# Mutating a minibinder against bacterial RimM

The binder covers a patch of β-strands and neighbouring loops on the bacterial ribosome maturation factor RimM, where hydrophobic side chains lie among charged ones.

Target sequence: MTEPVKESAERIVLGKVLAPFGLQGWVKVHSESRPITDIGRYRVWQLKQKNVWVDVRVKSFKTQGKGLIAKLEGVNDCNQAEALAGVEIAVTPSQLPALAHGDFYWRDLIGLRVFTTDGVDLGIVDHLMETGANDVLVICGERERLVPFIMDQFVLAVDLAGRRITVDWDPDFE

Starting binder, 68 residues: MSEFEREARRISREVLERHAGEFASDNLEEALRQVEARYGRELSDEEEGTVLFAFLAEHREYRRRARQ

Computed backbone of the complex, before any changes:
Amino acid sequence: MTEPVKESAERIVLGKVLAPFGLQGWVKVHSESRPITDIGRYRVWQLKQKNVWVDVRVKSFKTQGKGLIAKLEGVNDCNQAEALAGVEIAVTPSQLPALAHGDFYWRDLIGLRVFTTDGVDLGIVDHLMETGANDVLVICGERERLVPFIMDQFVLAVDLAGRRITVDWDPDFE
Amino acid sequence: MSEFEREARRISREVLERHAGEFASDNLEEALRQVEARYGRELSDEEEGTVLFAFLAEHREYRRRARQ
């Protein structure tokens, strides 16, 4: 028996659609996330339309000036975008921990303690850097260390429940 | 190896030599800035990735030499 109680009944509201942006169906977004851009890292949003939560795939998300805009699947012109004005944006708790292997939110990695395969404590993930297609863990301990966040190459395990990351990294040669 | 990758390696080596071989965020950012200056433009995502791995490769080479 799987977990039937965790399905669509529980939602985390992250913000709302404000208004159309442009003529091609982009929407302006208000985010309650911290940082405000975090709302855009979810691939699927639930939108409350006519009292029903509907899954909508986020095709693109970016900053535009001082605001946030998103391109949603199925929203292709200004009239469709206008119909979404004021609509709440949410995710379910299951969206957060159910990412594919190697796909982790930055906020879930920050604060985790990092150990080598030999058990050497390197410190805590202070933040991440994005370098092109790769994220890099910035680890603060006795000294700052960088480990590219690449599963099965440098990062061998991420244990969110145990709040630790195991890396294949030689602390004596950094 | 492409010309870009060769330059990324050369610049990374120079940065690492100035900083005792440390693979650290400030040093990686310095290497990225110097590659951008070399080419007079912002780097693409692919190019930034190339610099990251060039920096790692040069860091490992520095460690190997220091152990000998």

All structures and outcomes here are computed, and none comes from experiment. Each variant is made from the baseline, the best design so far, and compared with it.

## S25V

The binder's Ser25, in helix 2, hydrogen-bonds to the target's Glu144 through both backbone and side chain. If only mutations that improve binding are worth keeping, does S25V qualify?

It does not, as predicted binding goes down. The variant has no reliable pose to inspect, but valine lacks a hydroxyl, so a lost hydrogen bond is a plausible cause.

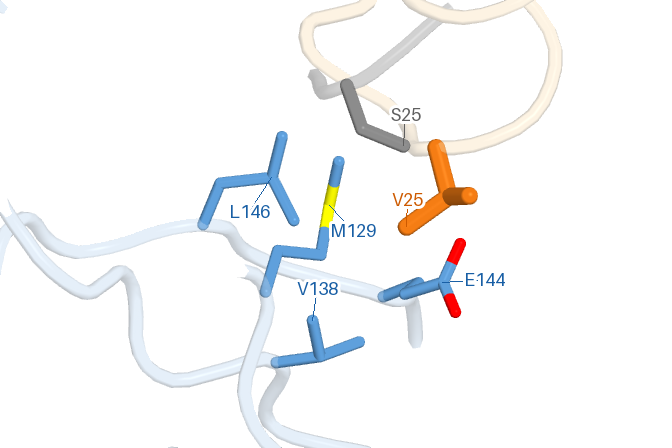
S25V near the target's Met129, Val138, Glu144 and Leu146, with the old side chain gray, the new one orange and target residues blue. Each close-up shows one of several predicted models, with close polar atoms joined by dashes; only those that persist from model to model count as bonds in the text.

## L56I

The binder's Leu56, in helix 3, rests against the target's Phe154 and Trp169. Would L56I strengthen the grip?

No, predicted binding stays roughly where it was, and the baseline stands. Isoleucine preserves size and hydrophobicity, though the pose is too uncertain to show whether it preserves the contacts.

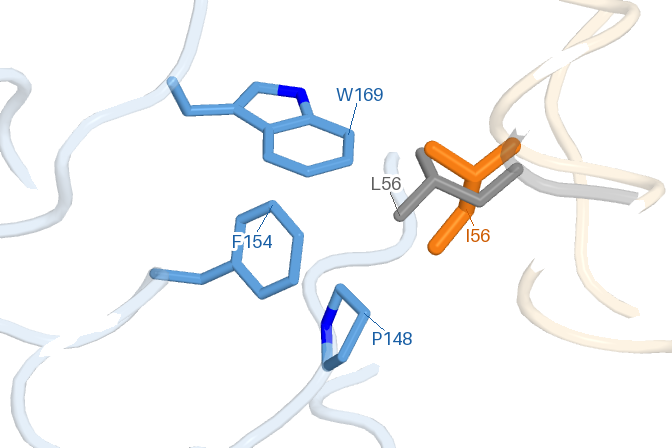
L56I with the target's Pro148, Phe154 and Trp169.

## L52W

The binder's Leu52, also in helix 3, lies against the target's Thr131 and Val136. Is L52W harmful or helpful to the complex?

It is predicted to be harmful. No dependable pose emerges, so it is only an inference that tryptophan is too bulky here.

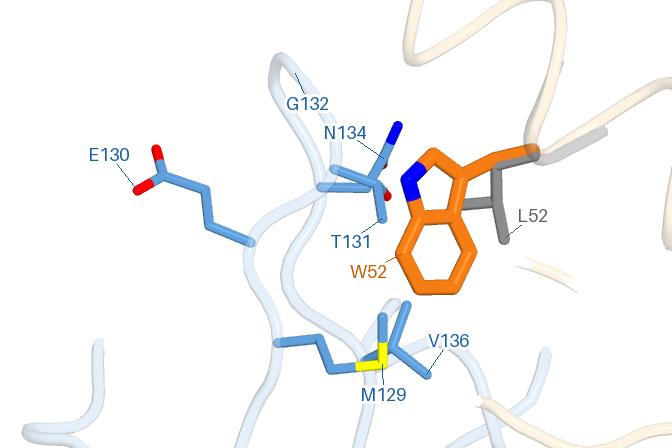
L52W laid onto the earlier design's pose, with the target's Met129, Thr131, Val136 and nearby residues.

## E36K

The binder's Glu36, in helix 2, has no consistent contact with the target. Would you call E36K a gain, a loss or neutral?

It is a predicted gain, and E36K enters the baseline. Lys36 only grazes the target's Asn76, while the binder's Asp45 gains a salt bridge to the target's Arg57. Reversing a charge on this acidic binder may help it settle, but the new side chain's own contact explains little.

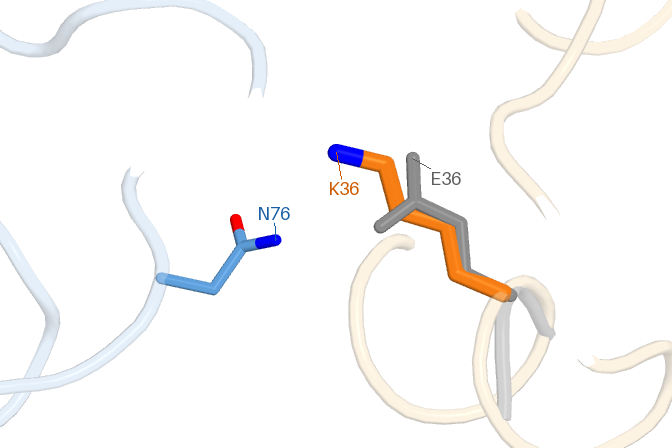
E36K near the target's Asn76, with the old binder laid onto the new pose.

## F23M

The binder's Phe23, in the loop before helix 2, contacts the target's Leu146 and Trp169 in the starting model. What is the expected effect of F23M?

It is expected to enhance binding greatly, and it is carried forward. Met23 lies against the target's Glu144, and the binder's Ala24 gains a backbone hydrogen bond to that residue and a contact with the target's Leu146.

Helix 3 also changes partners. Its Phe53 trades the target's Ile150 for Pro148, its Leu56 leaves the target's Trp169, and its Arg60 loses a salt bridge to the target's Glu174. Replacing a rigid ring with a flexible chain probably lets the binder seat differently.

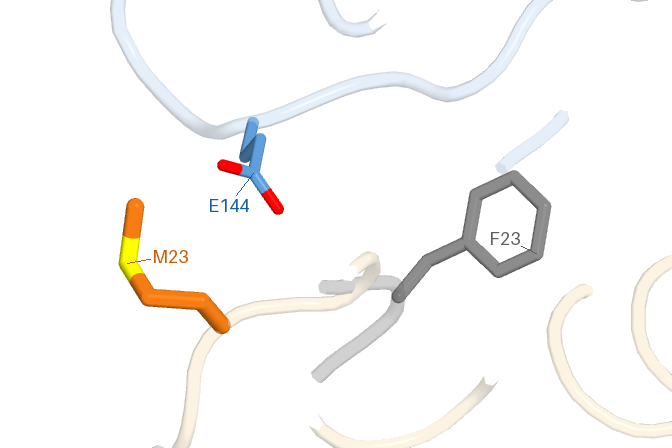
F23M beside the target's Glu144, with the old binder laid onto the new pose.

## E48D

The binder's Glu48, in helix 3, now forms a salt bridge with the target's Lys59, touches its Thr131 and hydrogen-bonds to the backbone of its Gly132. Does E48D earn a place by improving binding?

No, predicted binding falls steeply. Asp48 keeps the Thr131 contact and the Gly132 bond but loses the salt bridge, presumably because it is one carbon shorter. Farther away, the binder's Ala24 loses hold of the target's Glu144 and Leu146, which may add to the cost.

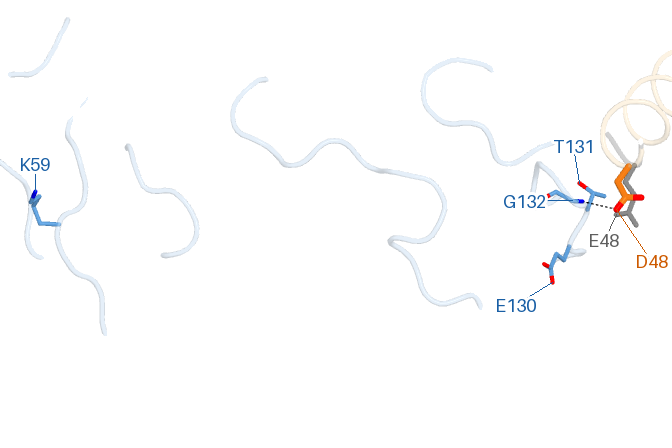
E48D with the target's Lys59, Glu130, Thr131 and Gly132.

## L56Q

In the current baseline, the binder's Leu56 sits against the target's Pro148. Would L56Q tighten the hold on the target?

No, the modelled grip is much weaker. Gln56 hydrogen-bonds to the target's Glu174 and the backbone of its Leu146, but the binder's Leu52, Phe53 and residue 56 itself all lose Pro148. Leu52 also leaves the target's Val136. The new polar bonds apparently cannot repay the lost hydrophobic packing.

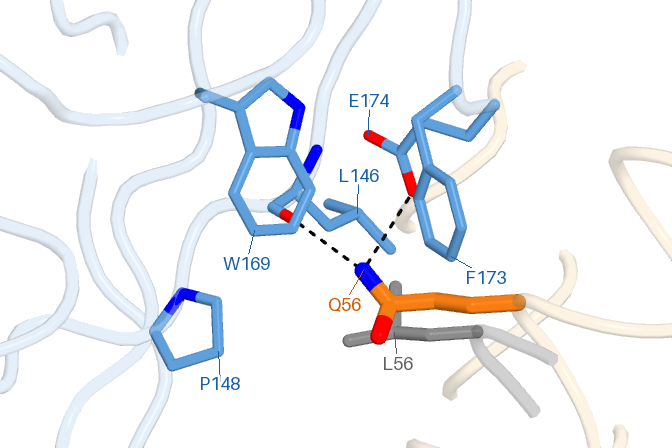
L56Q with the target's Leu146, Pro148, Trp169, Phe173 and Glu174.

## L56I with F23M/E36K in place

Isoleucine now replaces a Leu56 whose partner is the target's Pro148. Does L56I help or harm the complex in this setting?

It harms it, according to the prediction. Ile56 still touches Pro148, so the contacts do not explain the drop. Branching next to the backbone may suit the helix or the fit less well. A swap that looked neutral in one background can carry a cost in another.

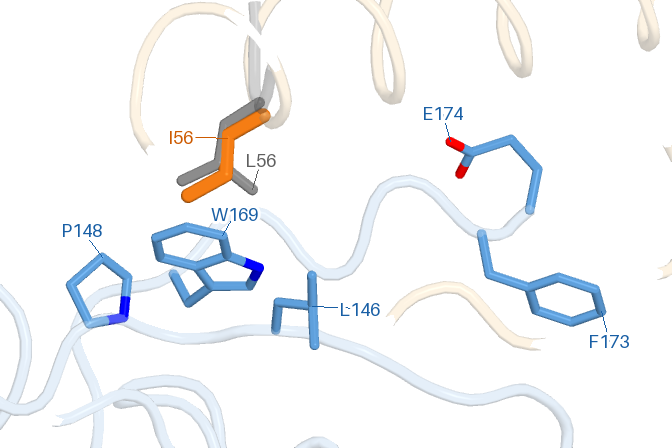
L56I with the target's Leu146, Pro148, Trp169, Phe173 and Glu174.

## E42T

The binder's Glu42, in the loop before helix 3, hydrogen-bonds to the target's Asn76. Is E42T a gain, a loss or neutral?

It is a large predicted loss. Thr42 makes no lasting target contact, probably for lack of reach. As with E48D, the binder's Ala24 also loses the target's Glu144 and Leu146, so the effect seems to extend beyond one bond.

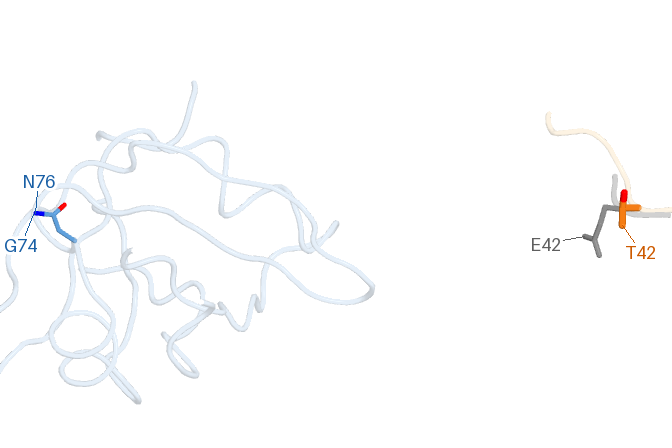
E42T near the target's Gly74 and Asn76.

## A24E

The binder's Ala24, at the start of helix 2, makes a backbone hydrogen bond to the target's Glu144 and touches its Leu146. In short, what should A24E do to binding?

It is expected to diminish binding sharply. Glu24 lies against Glu144, with neither the backbone bond nor the Leu146 contact. Placing one carboxylate beside another, next to a hydrophobic residue, is the likely problem.

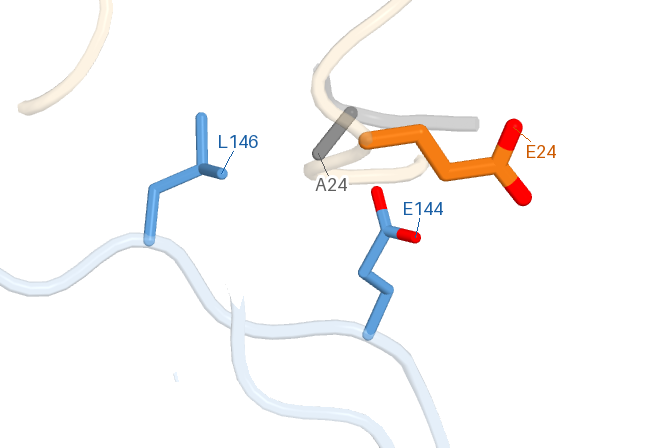
A24E with the target's Glu144 and Leu146.

## A24L

The same Ala24 offers the target's Leu146 only a methyl group while its backbone holds the target's Glu144. On a budget limited to improvements, does A24L qualify?

It does: predicted binding rises greatly, and A24L joins the baseline. Leu24 keeps both contacts and probably covers Leu146 more fully.

In helix 3, the binder's Arg60 regains its salt bridge to the target's Glu174, Arg63 bonds to the backbone of the target's Asp172, and Arg64 meets the target's Phe173. These gains appear to outweigh a few losses, including the contact between the binder's Leu52 and the target's Pro148.

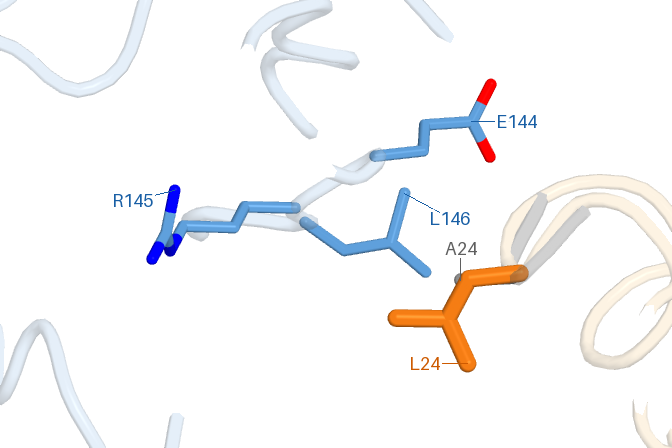
A24L with the target's Glu144, Arg145 and Leu146.

## S25T

The binder's Ser25 still makes both hydrogen bonds to the target's Glu144 and now touches its Val138. Would S25T make the grip firmer?

No, the computed grip weakens. Thr25 retains all these contacts, although the binder's Glu29 loses the target's Met129. The cause is unclear, but threonine and valine both branch near the backbone, and the site may have little room for that.

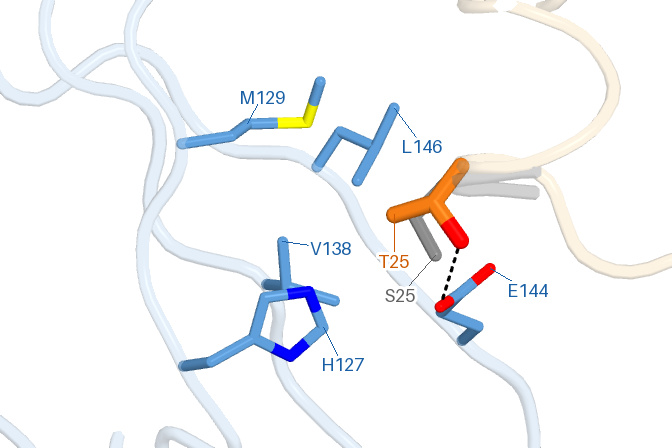
S25T with the target's His127, Met129, Val138, Glu144 and Leu146.

## E48M

The binder's Glu48 pairs with the target's Lys59, touches its Thr131 and bonds to the backbone of its Gly132. Is E48M helpful or harmful?

The prediction is that it is harmful. Met48 lies against Thr131 and Gly132 but makes neither polar interaction, and the binder's Glu42 loses its bond to the target's Asn76. Length without charge seems insufficient.

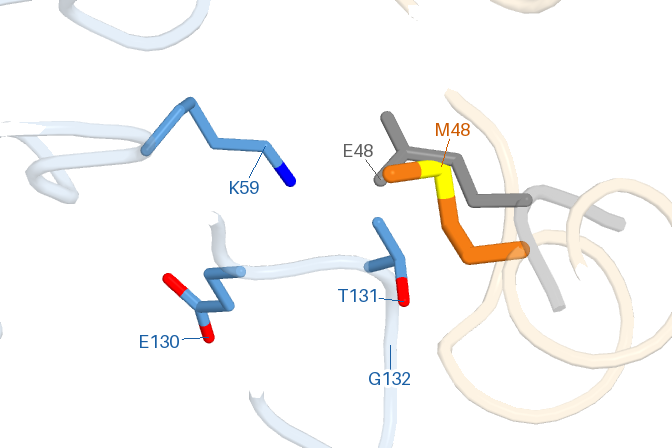
E48M with the target's Lys59, Glu130, Thr131 and Gly132.

## H59Y

The binder's His59, in helix 3, only brushes the target's Arg143, Phe173 and Glu174. Where does H59Y fall: gain, loss or neutral?

It is a modelled loss. Tyr59 settles against Glu174, but the binder's Arg60 loses its salt bridge to that residue, and its Arg63 loses the target's Asp172 and Phe173. The larger ring may displace more useful contacts than it makes.

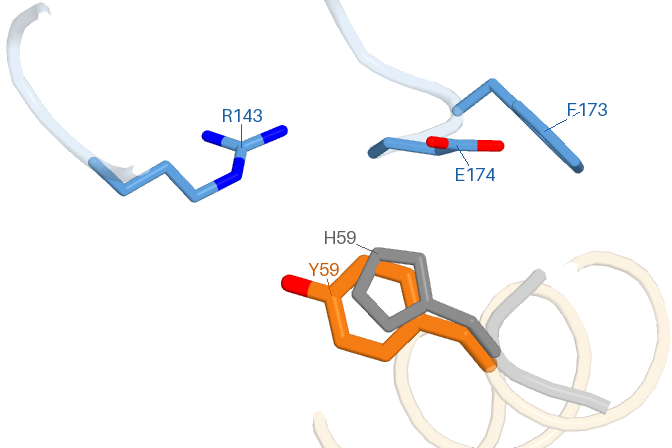
H59Y with the target's Arg143, Phe173 and Glu174.

## E48L

The binder's Glu48 remains in the baseline, linked to the target's Lys59, Thr131 and Gly132. What effect would you expect from E48L?

It is expected to reduce binding. Like methionine, leucine touches Thr131 and Gly132 but gives up both polar interactions, and the bond from the binder's Glu42 to the target's Asn76 again disappears. All three replacements lose the Lys59 salt bridge, suggesting that this position needs charge and reach together.

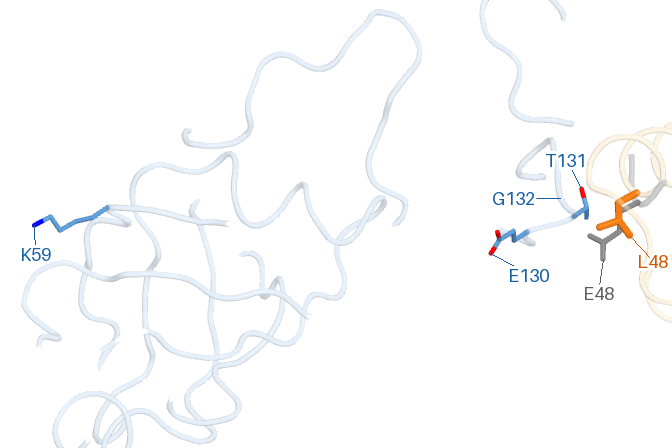
E48L with the target's Lys59, Glu130, Thr131 and Gly132.

## L24S

The binder's Leu24 lies against the target's Leu146, with its backbone bonded to the target's Glu144. Is L24S worth keeping as an improvement?

No, predicted binding declines. Ser24 makes only glancing contact with either residue. Together with alanine and glutamate, this suggests that a sizeable hydrophobic side chain helps hold the backbone bond in place.

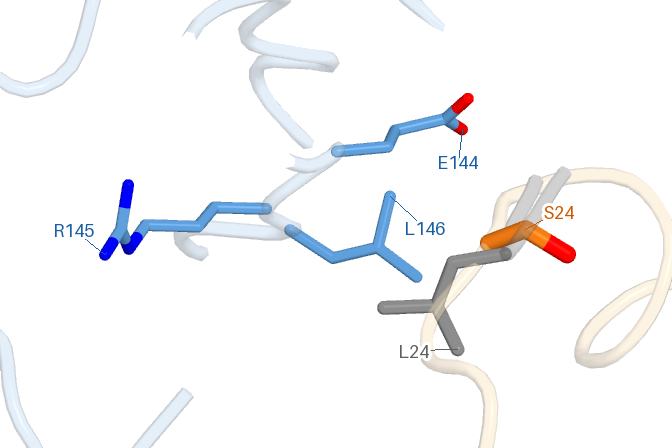
L24S with the target's Glu144, Arg145 and Leu146.

## What RimM wants from a binder

The best design carries F23M/A24L/E36K. Its predicted binding is far better than that of the start, and its interface is modelled with confidence.

Final sequence: MSEFEREARRISREVLERHAGEMLSDNLEEALRQVKARYGRELSDEEEGTVLFAFLAEHREYRRRARQ

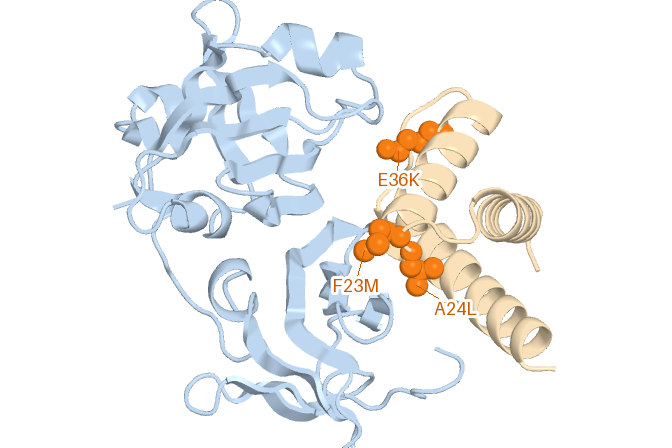
The whole final complex, with the target pale blue, the binder pale orange and the side chains that differ from the start as orange spheres.

Around the target's Glu144 and Leu146, the predictions favor flexible methionine at binder position 23, hydrophobic leucine at 24 and small, hydrogen-bonding serine at 25. In helix 3, they favor keeping Leu52 against the target's Thr131 and Val136, and Leu56 against its Pro148. The binder's Phe53 and Leu28 add hydrophobic contact, though neither was varied.

Among polar positions, they favor glutamate at 48 to reach the target's Lys59 and Gly132, and glutamate at 42 and lysine at 36, both bonded to the target's Asn76 in the final model. The binder's Asp45 pairs with the target's Arg57, and its arginines at 60, 63, 64 and 67 engage the target's acidic tail and Phe173, although these too were not mutated.

The predictions argue against acidic or small polar residues at 24, β-branching at 25 or 56, glutamine at 56, larger rings at 52 or 59, shortening at 42 or 48, and removing the charge at 48.